# Minibinder design against a DUF5667 domain-containing protein

A phenylalanine marks this site on the target, a DUF5667 domain-containing protein. It sits on a largely hydrophobic helix, beside a loop carrying a histidine and a glutamate. All structures here were computed, and every effect on binding reflects a model's assessment of the interface, not a measurement.

Target sequence: MSSQLKFYNSPKVSERKFYIGERILPDHVFYPLLMIADKIILKVSTGNRKIYVKIRLADDRLYSAEMLLEKNQEGLALSTMTKSQKYLITAAQDFLGSSTKSDLVRKDLLIALEDNMTELEKCQKEFKNIDANPINDLLIESSVLIGQIKD

Starting 92-residue minibinder: KKKTREERKEYYKKKFKDIIKLLKKILKKLKKKNKNGGGDFSEIIEEVEELIERLEYAIKSPNLPDIFSDPKAPDKLEMLKDLLLILLIALD

Computed backbone of the complex, before any changes:
Amino acid sequence: MSSQLKFYNSPKVSERKFYIGERILPDHVFYPLLMIADKIILKVSTGNRKIYVKIRLADDRLYSAEMLLEKNQEGLALSTMTKSQKYLITAAQDFLGSSTKSDLVRKDLLIALEDNMTELEKCQKEFKNIDANPINDLLIESSVLIGQIKD
Amino acid sequence: KKKTREERKEYYKKKFKDIIKLLKKILKKLKKKNKNGGGDFSEIIEEVEELIERLEYAIKSPNLPDIFSDPKAPDKLEMLKDLLLILLIALD
Repeated sequence: MSSQLKFYNSPKVSERKFYIGERILPDHVFYPLLMIADKIILKVSTGNRKIYVKIRLADDRLYSAEMLLEKNQEGLALSTMTKSQKYLITAAQDFLGSSTKSDLVRKDLLIALEDNMTELEKCQKEFKNIDANPINDLLIESSVLIGQIKD
Repeated sequence: KKKTREERKEYYKKKFKDIIKLLKKILKKLKKKNKNGGGDFSEIIEEVEELIERLEYAIKSPNLPDIFSDPKAPDKLEMLKDLLLILLIALD
């Protein structure tokens, strides 16, 4: 059974660990291949599927950032945290730009935004050497988008 | 001491050849979609071409076993191979 298929097709937003296979962190030599694969799947995804792919990628990046902080790689962690929340910001923008707004997608997206913001705030407190304040701009932008999604 | 340095080199060389083969198939499908107006794939095509070139160079490197000394690298390569197969299906 392919663990990558479960990764892309499982909208399990409330679970902390979605990734069943071995995780490839941004400091790994195989990471560029993963990034190209993510770019391709996003390019061919449309509508609500694209929103759920972005939710999954955001959660994956957040978990990777937490692991990078455990490895004391604060620069990569900050960059990865930024990428995580930007996936959700663009998913929110996709939702707001959609001509048909599903109540189920709205609910799942709001949960993902709020959960990711809560975890990013916790991660910010773990930085010892690098200023994690740039995350605050993303949190503010996300709060505005959450209000817009709610109507 | 299960495997010599040369045995590890040949193992990863074979695995990288498998990955390159899949990437070349993906590249062909991307170029077809780009030509047929399925979207603008020019940047991704260049990135895949660059990745293939880097992998082909790595196969020839005397340091190949040292670069991939991660004991979990075989599992990660199998996962990546599965991901590339999924992408081939999605590009049809």

Mutations always refer to the binder. Each variant was built on, and compared with, the baseline, meaning the best design up to that point.

## Glu47Arg, Met79Ser, Ile86Met

With Glu47Arg, Met79Ser and Ile86Met, predicted affinity rose. On helix 3, Met79 had rested on target Tyr19 and Ile24. The smaller serine lay against target Gly21 and hydrogen-bonded to the Glu22 backbone, a plausible fit for an exposed loop. Arg47 on helix 2 kept touching target Ile36 but gave up a salt bridge to Lys39, while position 86 had no steady contact before or after. All three mutations entered the baseline.

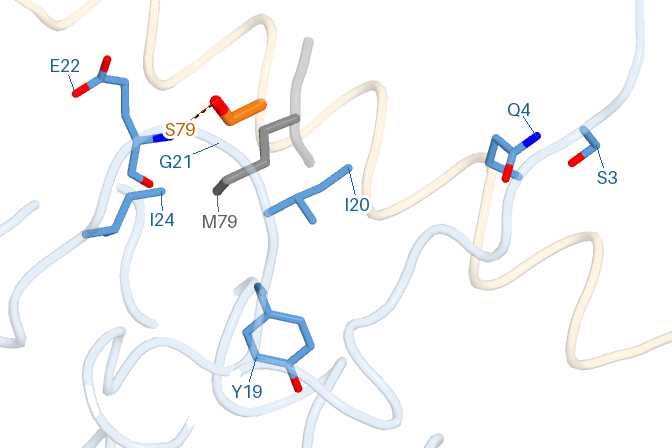
Met79Ser near target Tyr19, Gly21, Glu22 and Ile24, with the old side chain gray, the new one orange and target residues blue. Only one of the repeated predictions is pictured each time, with dashes for its possible hydrogen bonds; only those that persist from model to model count as bonds in the text.

## Leu23Val, Glu43Asp, Leu77Phe

Computed binding went down sharply with Leu23Val, Glu43Asp and Leu77Phe. Binder Glu43 had formed a salt bridge with target Lys39, which the shorter aspartate lost. Val23 still met target Leu33, and Phe77 still met target Phe30. The missing charge pair may have mattered, although it was not tested alone.

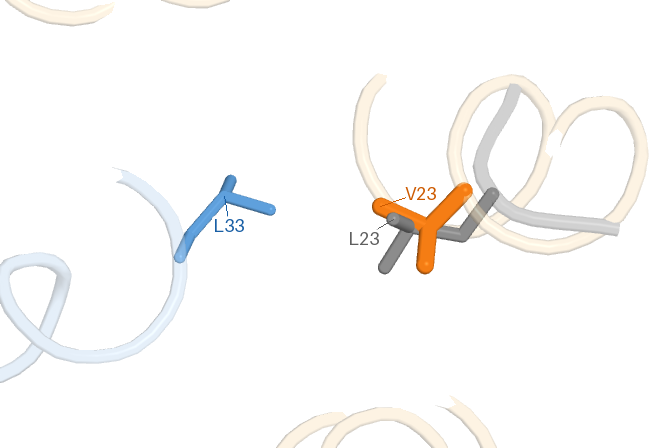
Leu23Val beside target Leu33.

## Ile44Leu, Ala73Asp

The variant carrying Ile44Leu and Ala73Asp was expected to be a stronger binder. Ala73, on helix 3, had only grazed target Phe30, whereas aspartate hydrogen-bonded to target His28, probably a useful polar anchor beside the hydrophobic patch. On helix 2, Leu44 kept isoleucine's contacts with target Lys39 and Ile40. Both mutations were carried forward.

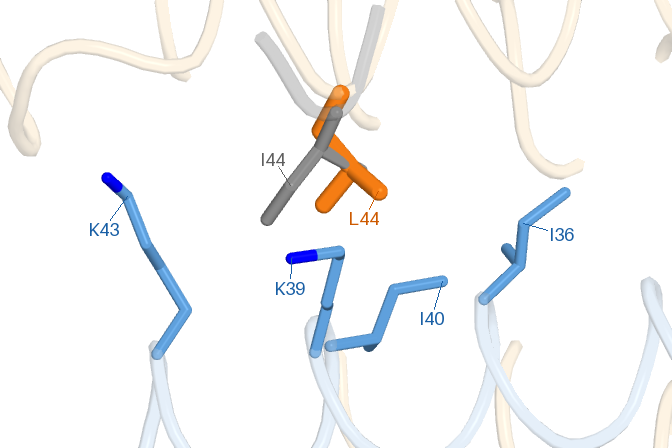
Ile44Leu among target Ile36, Lys39, Ile40 and Lys43.

## Arg54Met, Leu91Gln

Arg54Met with Leu91Gln was far less likely to bind, by the model, which could not place the binder reliably. Arg54 had only brushed target Pro32, but Leu91 had covered target Ile40. A polar amide would be a poor partner for that hydrocarbon side chain, making Leu91Gln the likelier cause.

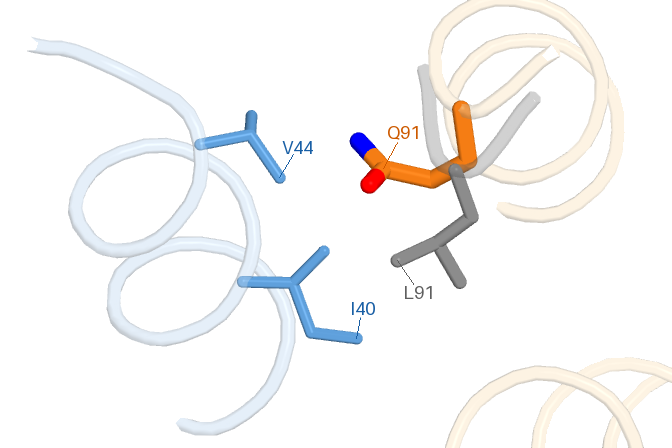
Leu91Gln near target Ile40 and Val44, with the variant superposed on the baseline's pose.

## Leu44Tyr, Leu55Phe, Asp73Leu

Predicted affinity fell steeply for Leu44Tyr, Leu55Phe and Asp73Leu. Leu73 touched target Phe30 but could not keep aspartate's hydrogen bond to His28. Tyr44 lay against target Lys39, Ile40 and Lys43, and Phe55 added target Leu33 to its Phe30 contact. Binder Val48 and Phe68 lost contacts, so the new bulk may have disturbed the fit.

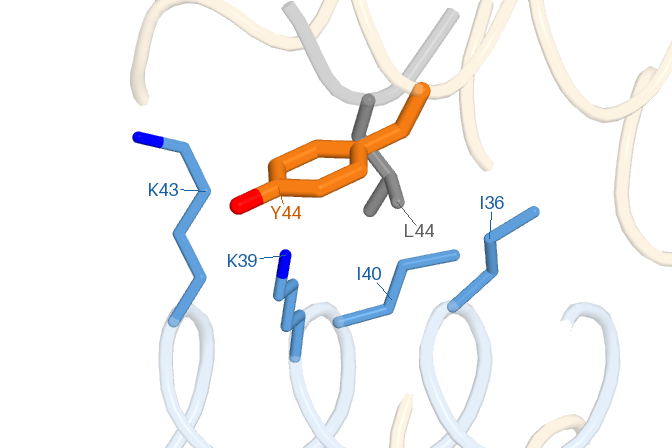
Leu44Tyr beside target Ile36, Lys39, Ile40 and Lys43.

## Asp18Glu, Ile26Val, Ser79Gln

Together, Asp18Glu, Ile26Val and Ser79Gln gave what was expected to be a much weaker binder. Gln79 lost serine's hydrogen bond to the target Glu22 backbone and only skimmed Tyr19 and Glu22. The two helix 1 positions had little or no target contact either way, which suggests the longer side chain at 79 was responsible.

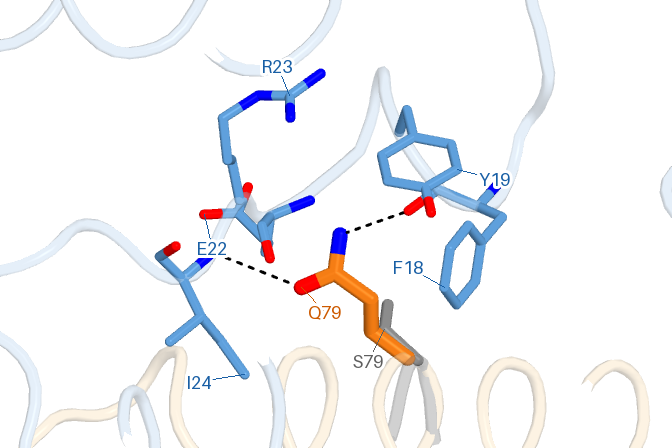
Ser79Gln near target Tyr19, Glu22 and Ile24, with the old binder superposed on the new pose.

## Lys72Glu, Leu87His

Lys72Glu and Leu87His sent computed binding far down, leaving no dependable pose. Leu87 had nestled against target Ala37, Ile40 and Ile41, a nonpolar surface that offers a histidine ring no hydrogen-bonding side chains. Lys72 had been at the fringe of target Glu22, where a glutamate could add repulsion.

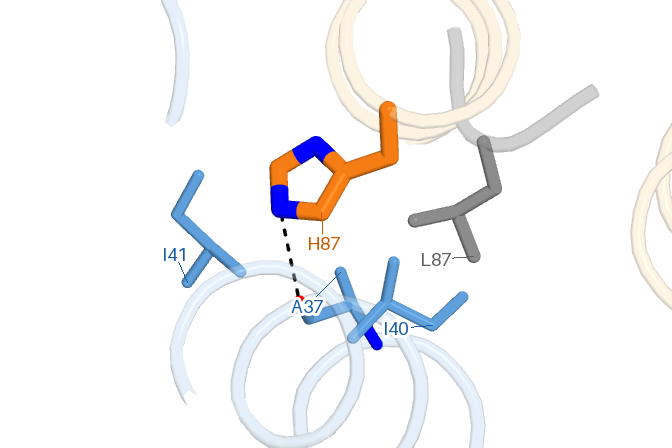
Leu87His against target Ala37, Ile40 and Ile41.

## Phe68Leu, Leu87Met, Leu91Ile

Predicted affinity fell with Phe68Leu, Leu87Met and Leu91Ile. In the loop before helix 3, Phe68 had spanned target Val29 and Phe30, while leucine reached only Phe30. Met87 kept leucine's partners and added target Tyr8, and Ile91 stayed on target Ile40. Staying hydrophobic was evidently not enough, and shape may have mattered too.

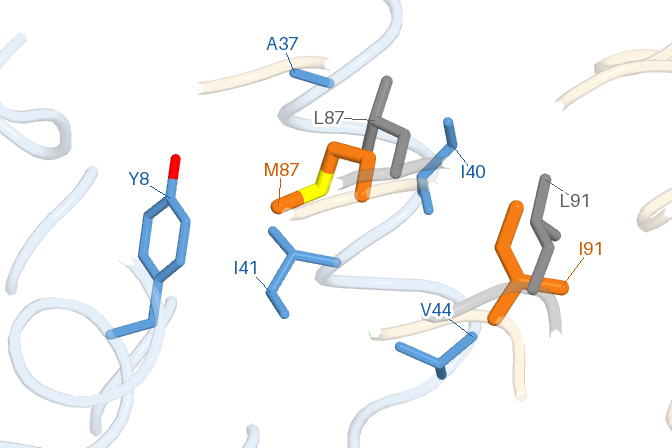
Leu87Met and Leu91Ile with target Tyr8, Ala37, Ile40, Ile41 and Val44.

## Leu30Met, Leu55Tyr, Leu80Met

Computed binding went up for Leu30Met, Leu55Tyr and Leu80Met. Leu55 had touched only target Phe30. Tyrosine also reached Leu33 and hydrogen-bonded to the Val29 backbone, which the phenylalanine tried earlier had no hydroxyl to do.

Binder Met30, on helix 1, reached target Ile40, where the baseline's leucine had no steady contact. Met80 added target Leu34 to its contacts with Ile24, Phe30 and Leu33. Methionine's flexible length probably helped at both sites, though no mutation can be credited alone. This variant became the baseline.

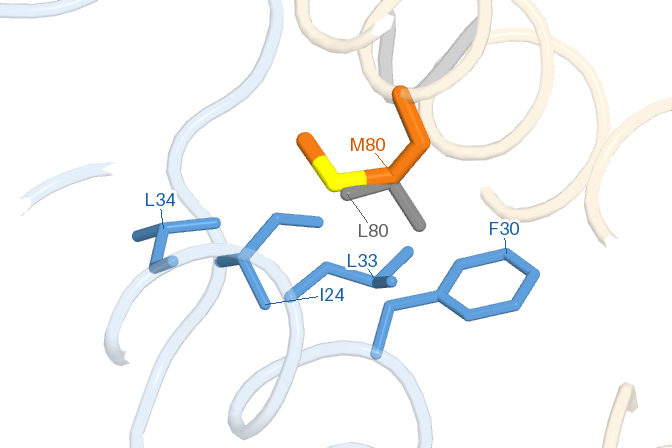
Leu80Met among target Ile24, Phe30, Leu33 and Leu34.

## Leu44Arg, Ile67Asp, Asp73Glu

By the model, Leu44Arg, Ile67Asp and Asp73Glu made binding much less likely, and no convincing complex emerged. Arginine put positive charge where leucine had lain against target Lys39, Ile40 and Lys43. Asp67 replaced a hydrophobic partner of target Val29, and Glu73 lengthened the side chain that had bonded to target His28. Any of these could have contributed.

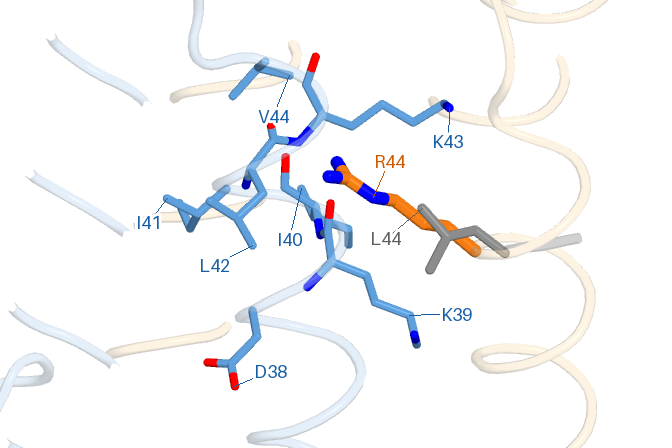
Leu44Arg near target Lys39, Ile40 and Lys43, with the variant superposed on the baseline's pose.

## Tyr55Val, Phe68Leu, Lys72Asn

A weaker binder was expected from Tyr55Val, Phe68Leu and Lys72Asn. Val55 lost all of tyrosine's contacts, including the backbone hydrogen bond, and Leu68 again missed target Val29. Asn72 gave up only a marginal contact with target Glu22. Removing two aromatic rings probably left the Val29 and Phe30 patch poorly covered.

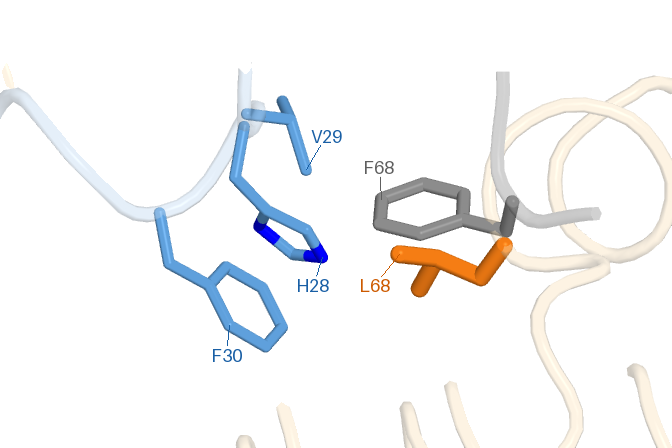
Phe68Leu beside target His28, Val29 and Phe30.

## Arg47Tyr, Ser79Arg, Leu91Trp

For Arg47Tyr, Ser79Arg and Leu91Trp, predicted affinity fell a long way. Tyr47 removed a positive charge near target Lys39 and met Pro32 and Ile36. Arg79 still bonded to the target Glu22 backbone but moved from Gly21 to Tyr19, and Trp91 remained on target Ile40. These contacts do not clearly explain the drop, though crowding is possible.

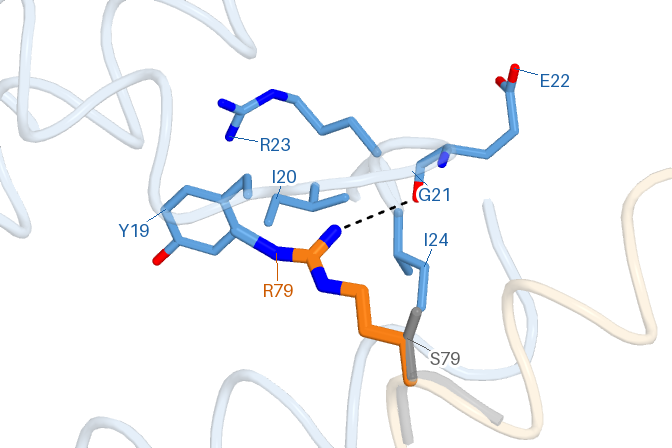
Ser79Arg along the target loop from Tyr19 to Ile24.

## Ile19Tyr, Phe41Leu, Leu91Phe

Computed binding went down heavily with Ile19Tyr, Phe41Leu and Leu91Phe. Binder Tyr19 stayed on target Phe30, binder Leu41 stayed on target Lys43, and Phe91 added target Val44 to its Ile40 contact. Binder Val48 and Leu83 lost contacts elsewhere, but the cause remained unclear.

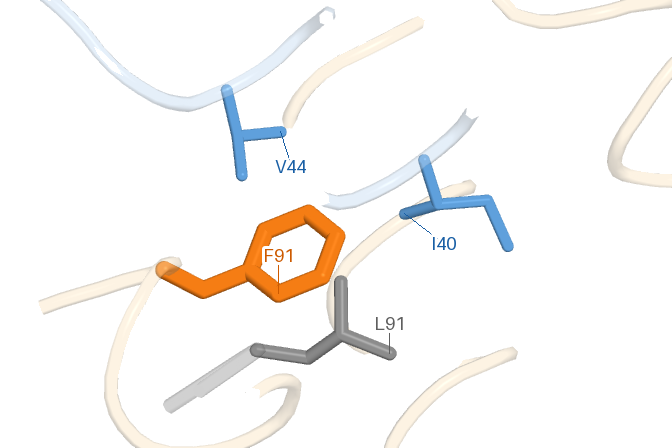
Leu91Phe beside target Ile40 and Val44.

## Leu23Val, Leu44Gln

The Leu23Val and Leu44Gln pair was expected to bind far more weakly. Gln44 kept target Ile40 but lost Lys39 and Lys43, whose hydrocarbon stems probably suit leucine better. Val23 still touched target Leu33, but this was its second appearance in a steep predicted decline, so it may share the blame.

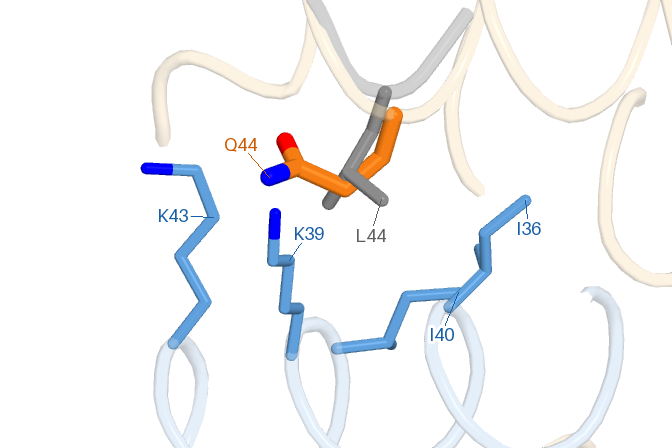
Leu44Gln among target Ile36, Lys39, Ile40 and Lys43.

## Arg47Asn, Leu91Ile

Arg47Asn with Leu91Ile was less likely to bind, according to the model. Asn47 touched target Ile36 and removed the like charge near Lys39, while binder Val48 lost its Ile36 contact. Ile91 still met target Ile40, but its branching close to the backbone may fit the helix less well than leucine.

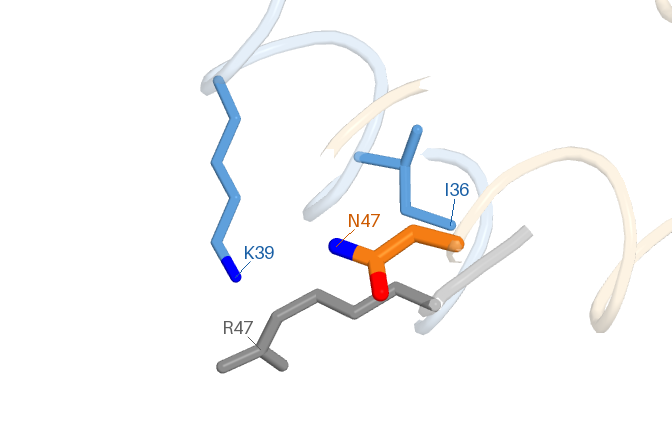
Arg47Asn near target Ile36 and Lys39.

## The resulting design

The best design carried Leu30Met, Ile44Leu, Glu47Arg, Leu55Tyr, Ala73Asp, Met79Ser, Leu80Met and Ile86Met. Its predicted affinity was far above that of the start, and its interface was modelled with confidence.

Final sequence: KKKTREERKEYYKKKFKDIIKLLKKILKKMKKKNKNGGGDFSELIERVEELIERYEYAIKSPNLPDIFSDPKDPDKLESMKDLLLMLLIALD

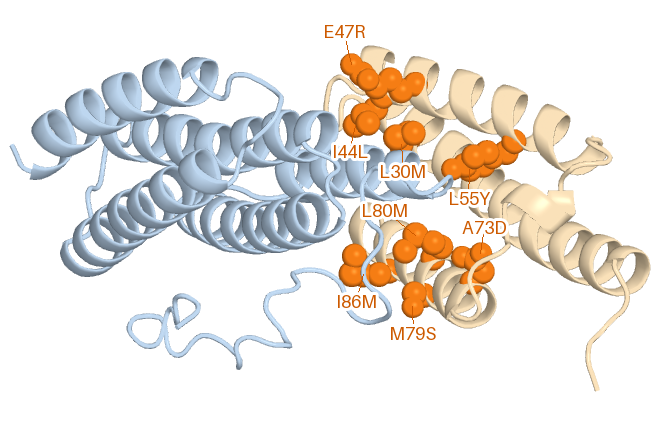
The final complex, with the target pale blue, the binder pale orange and side chains that differ from the start as orange spheres.

## What the predictions favor

Every variant combined mutations, so these preferences are inferences. The predictions favor hydrophobic cover around target Val29, Phe30 and Leu33, supplied by binder Leu23, Tyr55, Ile67, Phe68 and Met80. Around target Ile40, they favor methionine at binder position 30 and leucine at 44, 87 and 91. Every replacement of those three leucines, whether polar, aromatic or aliphatic, came with lower computed binding.

At the edge of the patch, the favored side chains make specific hydrogen bonds: binder Tyr55 to the target Val29 backbone, Asp73 to target His28, and the small Ser79 to the target Glu22 backbone. Arginine was retained at 47 despite its nearness to target Lys39.

The predictions argue against polar or charged residues facing the hydrophobic helix, long side chains at 79, and smaller ones at 23, 55 or 68.